User: An arginine juts from a strand of the bacterial toxin HicA, at the site where this nanobody is modelled.

The target sequence is MINPLTPRDIVQKLRALGFSGPYPGGNHQYMVKGSLKVRIPNPHHGQTISVGLVNKIIRQAGLTEEEWEKA

The starting nanobody is QVQLVESGGGLVQAGDSLRVSCAGSGFTSSIDEMGWFRQAPGKEREFVASISRGGIINYADSVRGRFTISRDNAESMMYLQMNSLKPEDTAVYYCAADDEDDYDDDPVIEWPYWGQGTQVTVSS

Structure prediction before any mutation:
Amino acid sequence: MINPLTPRDIVQKLRALGFSGPYPGGNHQYMVKGSLKVRIPNPHHGQTISVGLVNKIIRQAGLTEEEWEKA
Amino acid sequence: QVQLVESGGGLVQAGDSLRVSCAGSGFTSSIDEMGWFRQAPGKEREFVASISRGGIINYADSVRGRFTISRDNAESMMYLQMNSLKPEDTAVYYCAADDEDDYDDDPVIEWPYWGQGTQVTVSS
């Protein structure tokens, strides 16, 4: 089951999955693994990142829900 | 079209310095970020350093303090000065470029432009 997460939670999971970063970018921080670049969403003031956007990150990064949950 | 060509690789001894260069062509004003990656035999390609058009610089922890990235926008050149080289730095070094820093609907992309790579070998 995928839950909403803070930007910090996203970064921690991506590090556990082998991504390096976060690195400052133009409008967004980003993380890198191989040739992939993941922009870290900037939600409004203290809000979590929606389940929909979390699911998009998982799919586009080539991860499974199971890998994501264990991270 | 964007083309990237690395040069300056070679064989050096541990503790030596080496400077690799990336010559770019076909860039428009939209190229925002350039970077260096490296790939050792049997390993996944890894991020080394990046520099934005506005001068924001990032380094992987493994090279911070030893490597220096710089960029000459007028000549479309990017450089990586590598000091205090170690055998663990042995890899093919690739330059890469990204032409957008804002992808409204796609949080994950592949870096779109890559060079062919230049070999750096550090002997003990």

What surrounds that arginine?

Model: Target R39 shares its strand with K37, near a helix bearing K56 and Q60. The binder's acidic CDR3 lies along this strand, while its CDR2 meets target Y23, P24 and Y30. Numbering is sequential along each chain, not an antibody scheme. All structures and binding outcomes here are a model's predictions, not measurements.

User: What does S50F/I109V do to the binder?

Model: Computed binding goes down, so the start remains the running best. In CDR2, S50 hydrogen-bonds to target Y30, whereas phenylalanine only leans against Y30 and V32. In CDR3, V109 keeps the backbone pairing with target K37 and adds side-chain contact. The lost hydrogen bond may matter, but the changes are not separated.

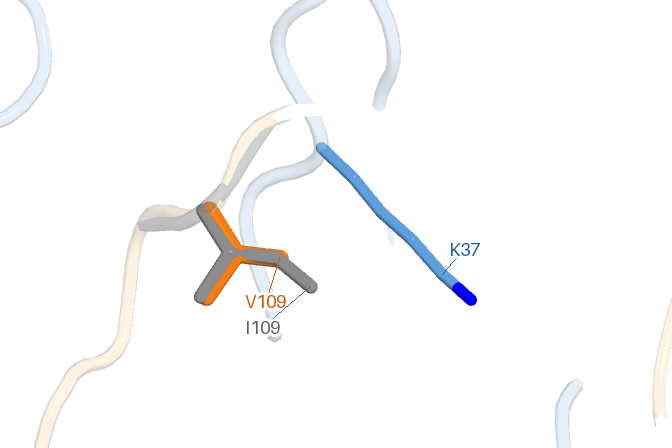
I109V beside target K37, with the old side chain gray, the new one orange and target residues blue. Dashes in these pictures mark polar contacts in a single prediction; the text goes by what most predictions agree on, which may be fewer bonds.

User: And S50H/Y59F/P107N?

Model: This candidate is far less likely to bind, by the model, and cannot be placed reliably. S50 bonds to target Y30, Y59 only grazes Y23, and CDR3's P107 pairs with R39's backbone while resting against the helix. Any of the changes could be responsible.

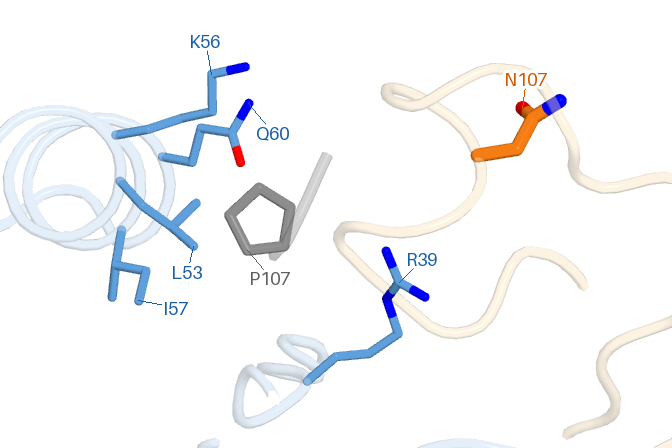
P107N laid onto the earlier pose, with target R39, L53, K56, I57 and Q60.

User: What about E33D/D106Y/I109Y?

Model: Predicted binding is stronger, making this the running best. In CDR1, the shorter D33 keeps the salt bridge to target K37 and trades a hydrogen bond to Y30 for one to G26's backbone. Y106 gives up a hydrogen bond to target Q60 and merely brushes it. Y109 retains the backbone pairing, lies along target K37 and R39, and hydrogen-bonds to R39. Aromatic rings suit such long, positive side chains, though no single change can take the credit.

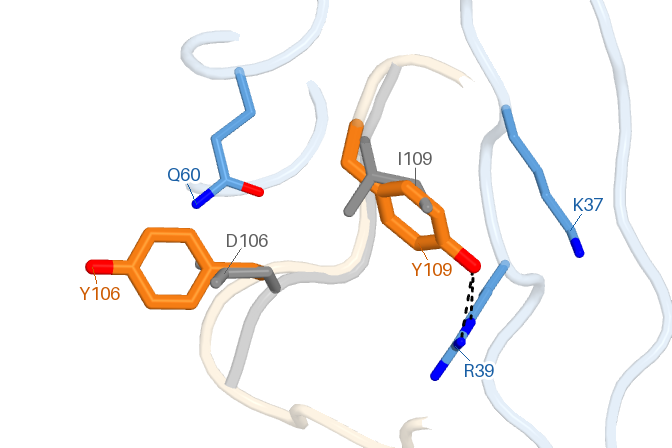
I109Y and D106Y, with target K37, R39 and Q60.

User: How does P107D fare on that background?

Model: Computed binding goes up sharply, and the change is carried forward. Aspartate keeps the backbone pairing with target R39. It gives up proline's contacts with L53, I57 and Q60 and forms a salt bridge with K56, which binder D105 relinquishes. A short acid plausibly suits this positive patch, and removing proline's ring may let the loop settle differently.

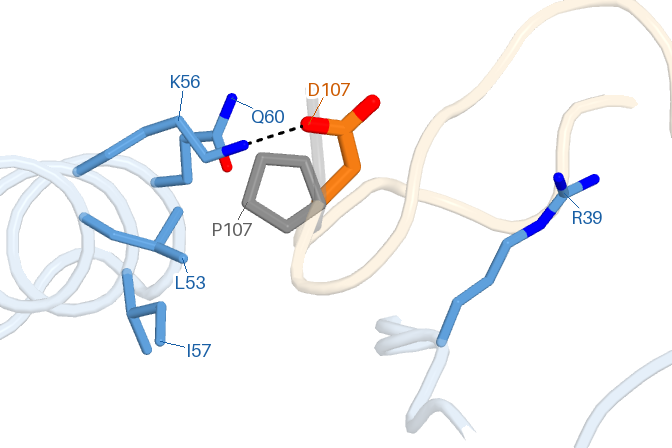
P107D, with target R39, L53, K56, I57 and Q60.

User: Then Y103E/E110F?

Model: The model finds this candidate more likely to bind, and it becomes the running best. Position 103 leaves target R39 and bonds through its backbone to H28. F110 loses glutamate's hydrogen bond to target S35 but lies against S35, L36 and Q60, a reasonable home for a nonpolar ring. Binder D101 gains a salt bridge to R39, and D104 bonds to target H28 and N42. The benefit may come from this wider CDR3 rearrangement.

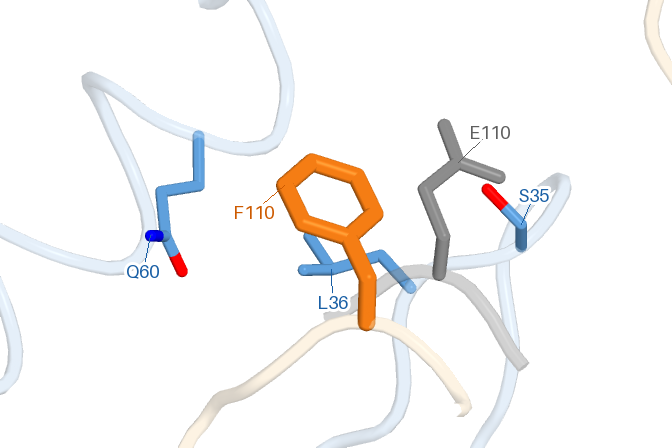
E110F, with target S35, L36 and Q60.

User: What happens with Y106E?

Model: Predicted binding is much weaker. In the running best, Y106 now nestles among target I10, I40, P41, Q47, T48, I49 and L53. Glutamate keeps only P41 and L53, adding a hydrogen bond to the target's S50, and the binder's bonds to H28 disappear. This largely nonpolar pocket appears to favor a big ring over a charge.

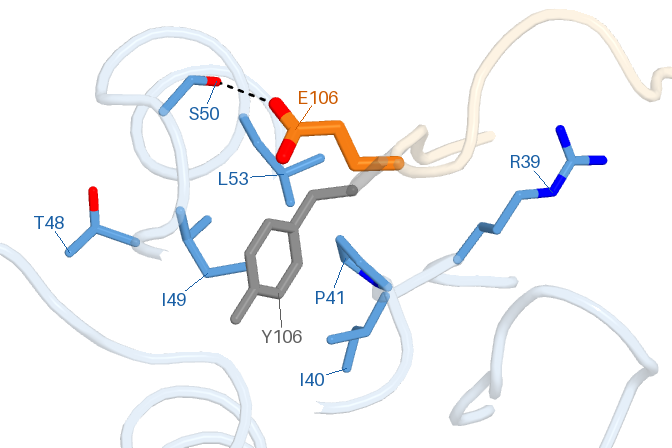
Y106E, with target R39, I40, P41, T48, I49, S50 and L53.

User: And E103S/Y106V/V108S?

Model: Computed binding falls steeply, with no dependable placement. Besides altering E103, whose backbone meets target H28, this shrinks the pocket's tyrosine and makes V108 polar. That valine sits among target L36, V38, L53 and I57, so lost hydrophobic burial is a likely cause.

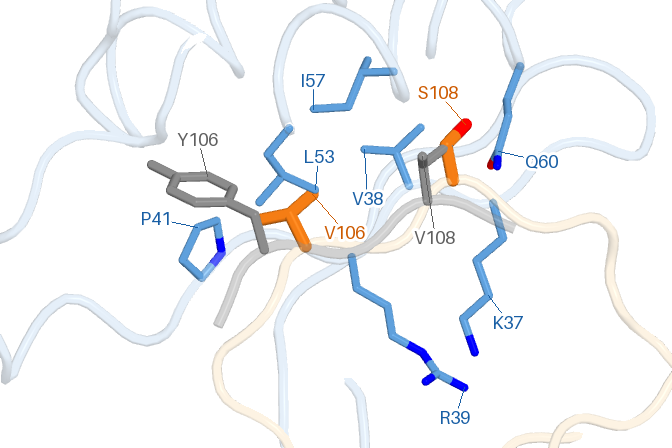
Y106V and V108S, with target K37, V38, R39, P41, L53, I57 and Q60.

User: How about D98L/V108G?

Model: By the model, it is much less likely to bind, and its position is uncertain. In CDR3, leucine cannot make D98's salt bridge to target K37, and glycine leaves nothing to fill V108's hydrophobic niche. Either loss could explain the result.

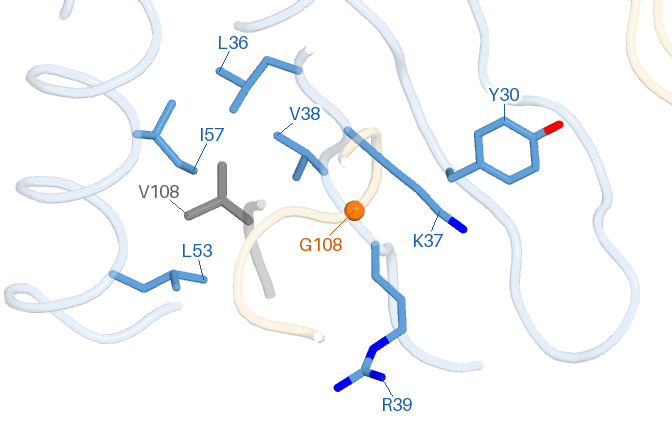
V108G laid onto the earlier pose, with nearby target residues including L36, V38, L53 and I57.

User: What does D98S/D104G give?

Model: Far weaker predicted binding, and no trustworthy structure. The charge facing target K37 is again removed. So is D104's side chain, which hydrogen-bonds to target H28 and H45 and to N42's backbone. Glycine cannot supply those bonds and may also loosen the loop.

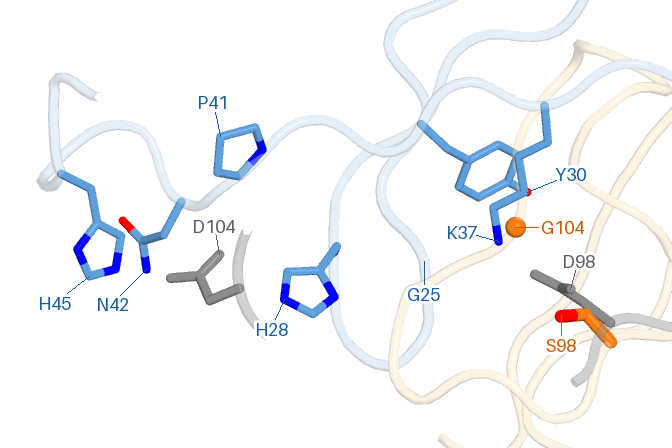
D104G and D98S laid onto the earlier pose, with target residues including H28, K37, N42 and H45.

User: And D102E/Y106V?

Model: Computed binding drops a long way. CDR3's D102 only skims target H28, and glutamate finds no lasting partner. V106 is out of the pocket, just grazing target R39, while binder D101 loses its salt bridge and D104 its bonds to N42 and Q47. Valine may be too small to anchor the loop, although its effect is not isolated.

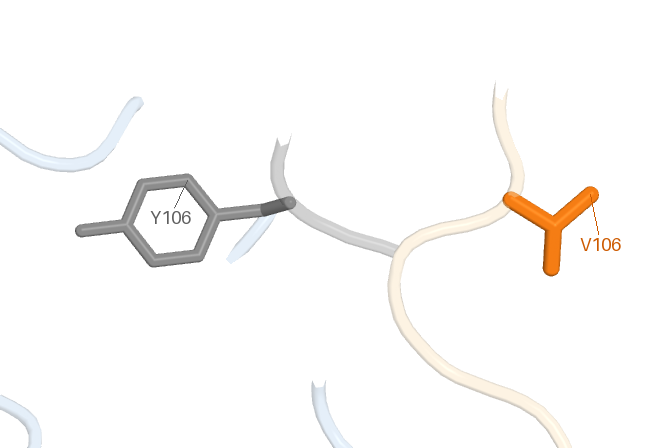
Y106V, with the old binder laid onto the new pose and no target residue close enough to draw.

User: What comes of Y59G/Y109N/F110D?

Model: Binding becomes far less likely, by the model, which settles on no clear arrangement. The candidate removes the rings lying against target K37 and L36. Y59 has little target contact, but glycine there might unsettle the nanobody's own fold.

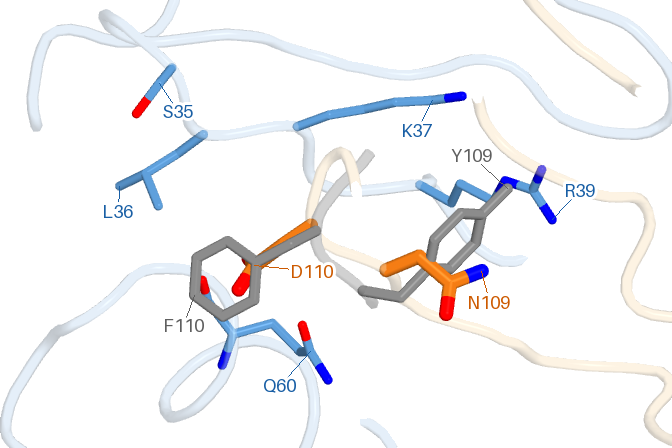
Y109N and F110D, with target S35, L36, K37, R39 and Q60.

User: What about D107V/F110A?

Model: Predicted binding weakens greatly, leaving the pose in doubt. In the running best, D107 lies against target R39 and pairs with its backbone, no longer bridging to K56. Valine removes the negative charge from this positive area, and alanine offers little of F110's cover over target L36. Both may contribute.

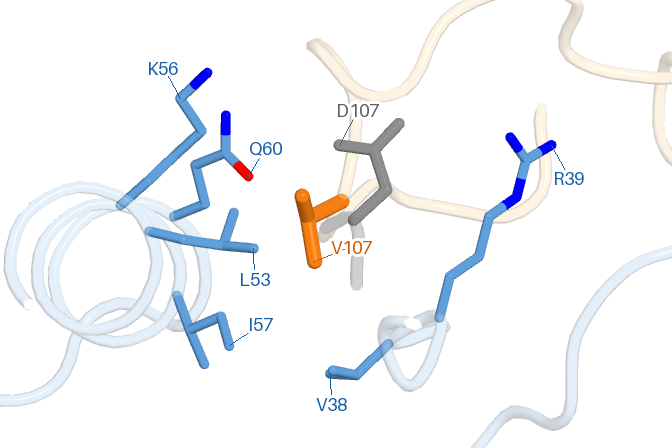
D107V, with target V38, R39, L53, K56, I57 and Q60.

User: And D32Y/D107Y?

Model: Computed binding goes far down, without a reliable complex. CDR1's D32 makes only glancing contact with target G26, so suspicion falls more on the bulky, uncharged tyrosine beside R39. That remains an inference.

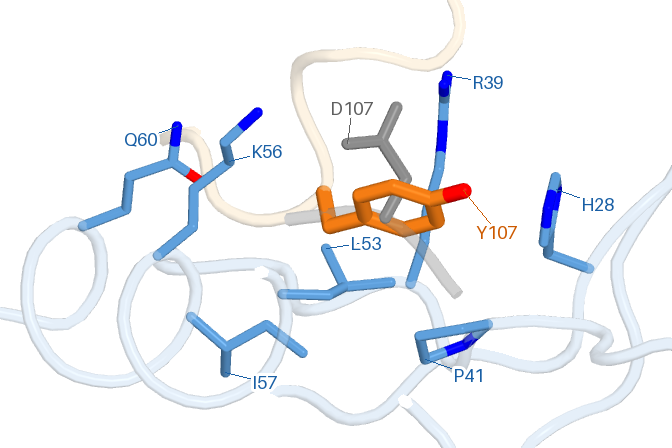
D107Y, with target residues including R39, P41, L53 and K56.

User: What does S50G do alone?

Model: Predicted binding is about the same, and the running best keeps its serine. Glycine loses the hydrogen bond to target Y30, while framework E44 gains a salt bridge to target K33. The bond thus seems dispensable here, suggesting that the earlier phenylalanine and histidine candidates suffered from bulk or from their accompanying changes.

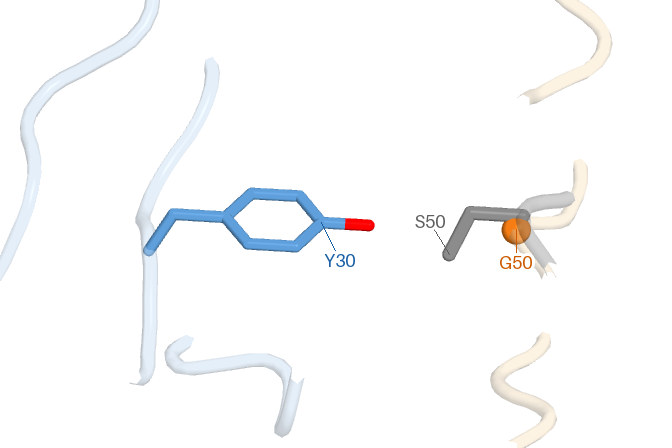
S50G beside target Y30.

User: How does D101G/D104Q turn out?

Model: The model rates it much less likely to bind and cannot position it with confidence. Glycine removes D101's salt bridge to target R39. Glutamine can still hydrogen-bond, but it is longer and neutral, and may fit poorly between target H28 and H45.

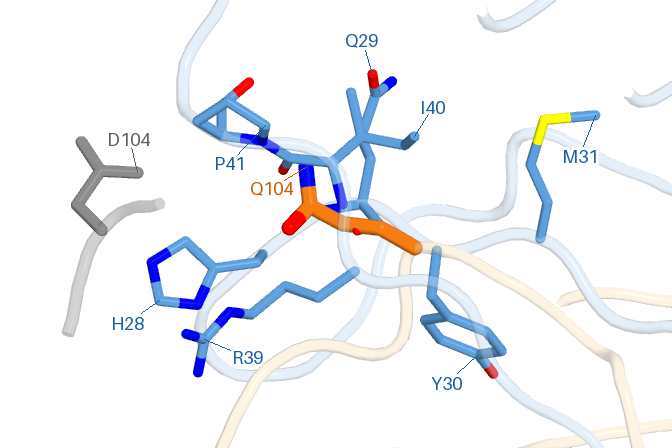
D104Q laid onto the earlier pose, with target residues including H28, R39 and P41.

User: And D107E/Y109F?

Model: Predicted binding is far weaker, conservative as both changes are. Both backbone pairings survive, and F109 touches target K37 and R39. However, E107 no longer rests against R39, binder D104 loses its bonds to target H28 and N42, and framework F37 leaves target V32. A longer acid or missing hydroxyl may shift the loop, but the contacts don't reveal which.

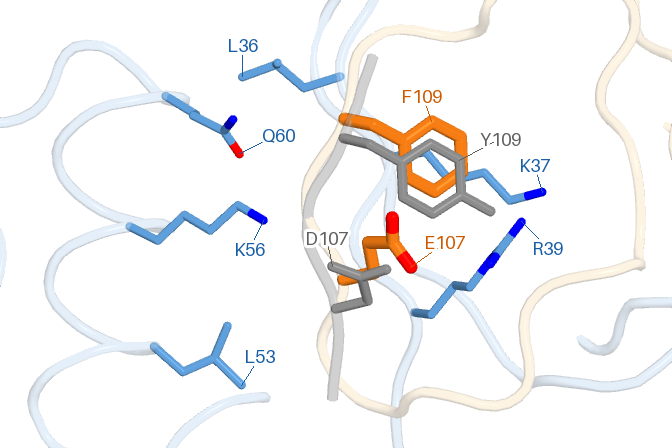
Y109F and D107E, with target L36, K37, R39, L53, K56 and Q60.

User: Which design is best overall?

Model: The one carrying E33D/Y103E/D106Y/P107D/I109Y/E110F, with much stronger predicted binding than the start and a confidently modelled interface.

Its sequence is QVQLVESGGGLVQAGDSLRVSCAGSGFTSSIDDMGWFRQAPGKEREFVASISRGGIINYADSVRGRFTISRDNAESMMYLQMNSLKPEDTAVYYCAADDEDDEDDYDVYFWPYWGQGTQVTVSS

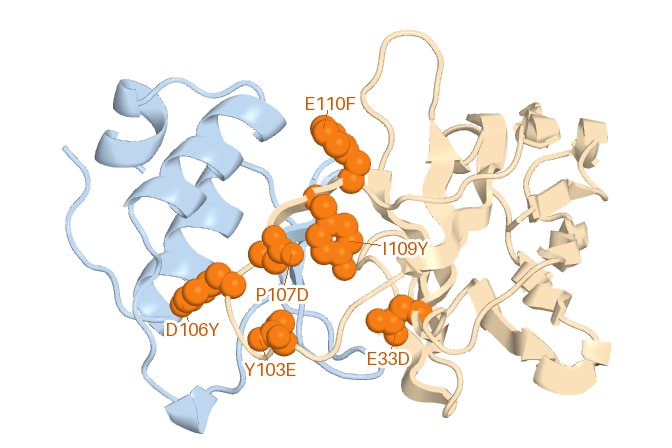
The final complex, with the target pale blue, the binder pale orange and side chains differing from the start as orange spheres.

User: So what does this target want from a binder?

Model: The predictions favor a CDR3 whose backbone, at 107, 109 and 111, pairs with target R39, K37 and S35. Single changes give the firmest evidence: aspartate over proline at 107, and tyrosine over glutamate at 106, in the pocket around target I40 and I49.

Combined changes also point to a hydrophobic residue at 108, aromatic rings at 109 and 110, and acids at 33 and 98 facing target K37, at 101 facing R39, and at 104 facing H28 and H45. Binder F47, I56 and N58 cover the patch around target Y23 and P24, though their importance is untested, and position 50 tolerates serine or glycine.

The predictions argue against putting a charge or a small residue at 106, stripping the hydrophobic side chains from 108 to 110, or neutralizing those CDR3 acids. Even a near match, such as glutamate at 107, calls for caution.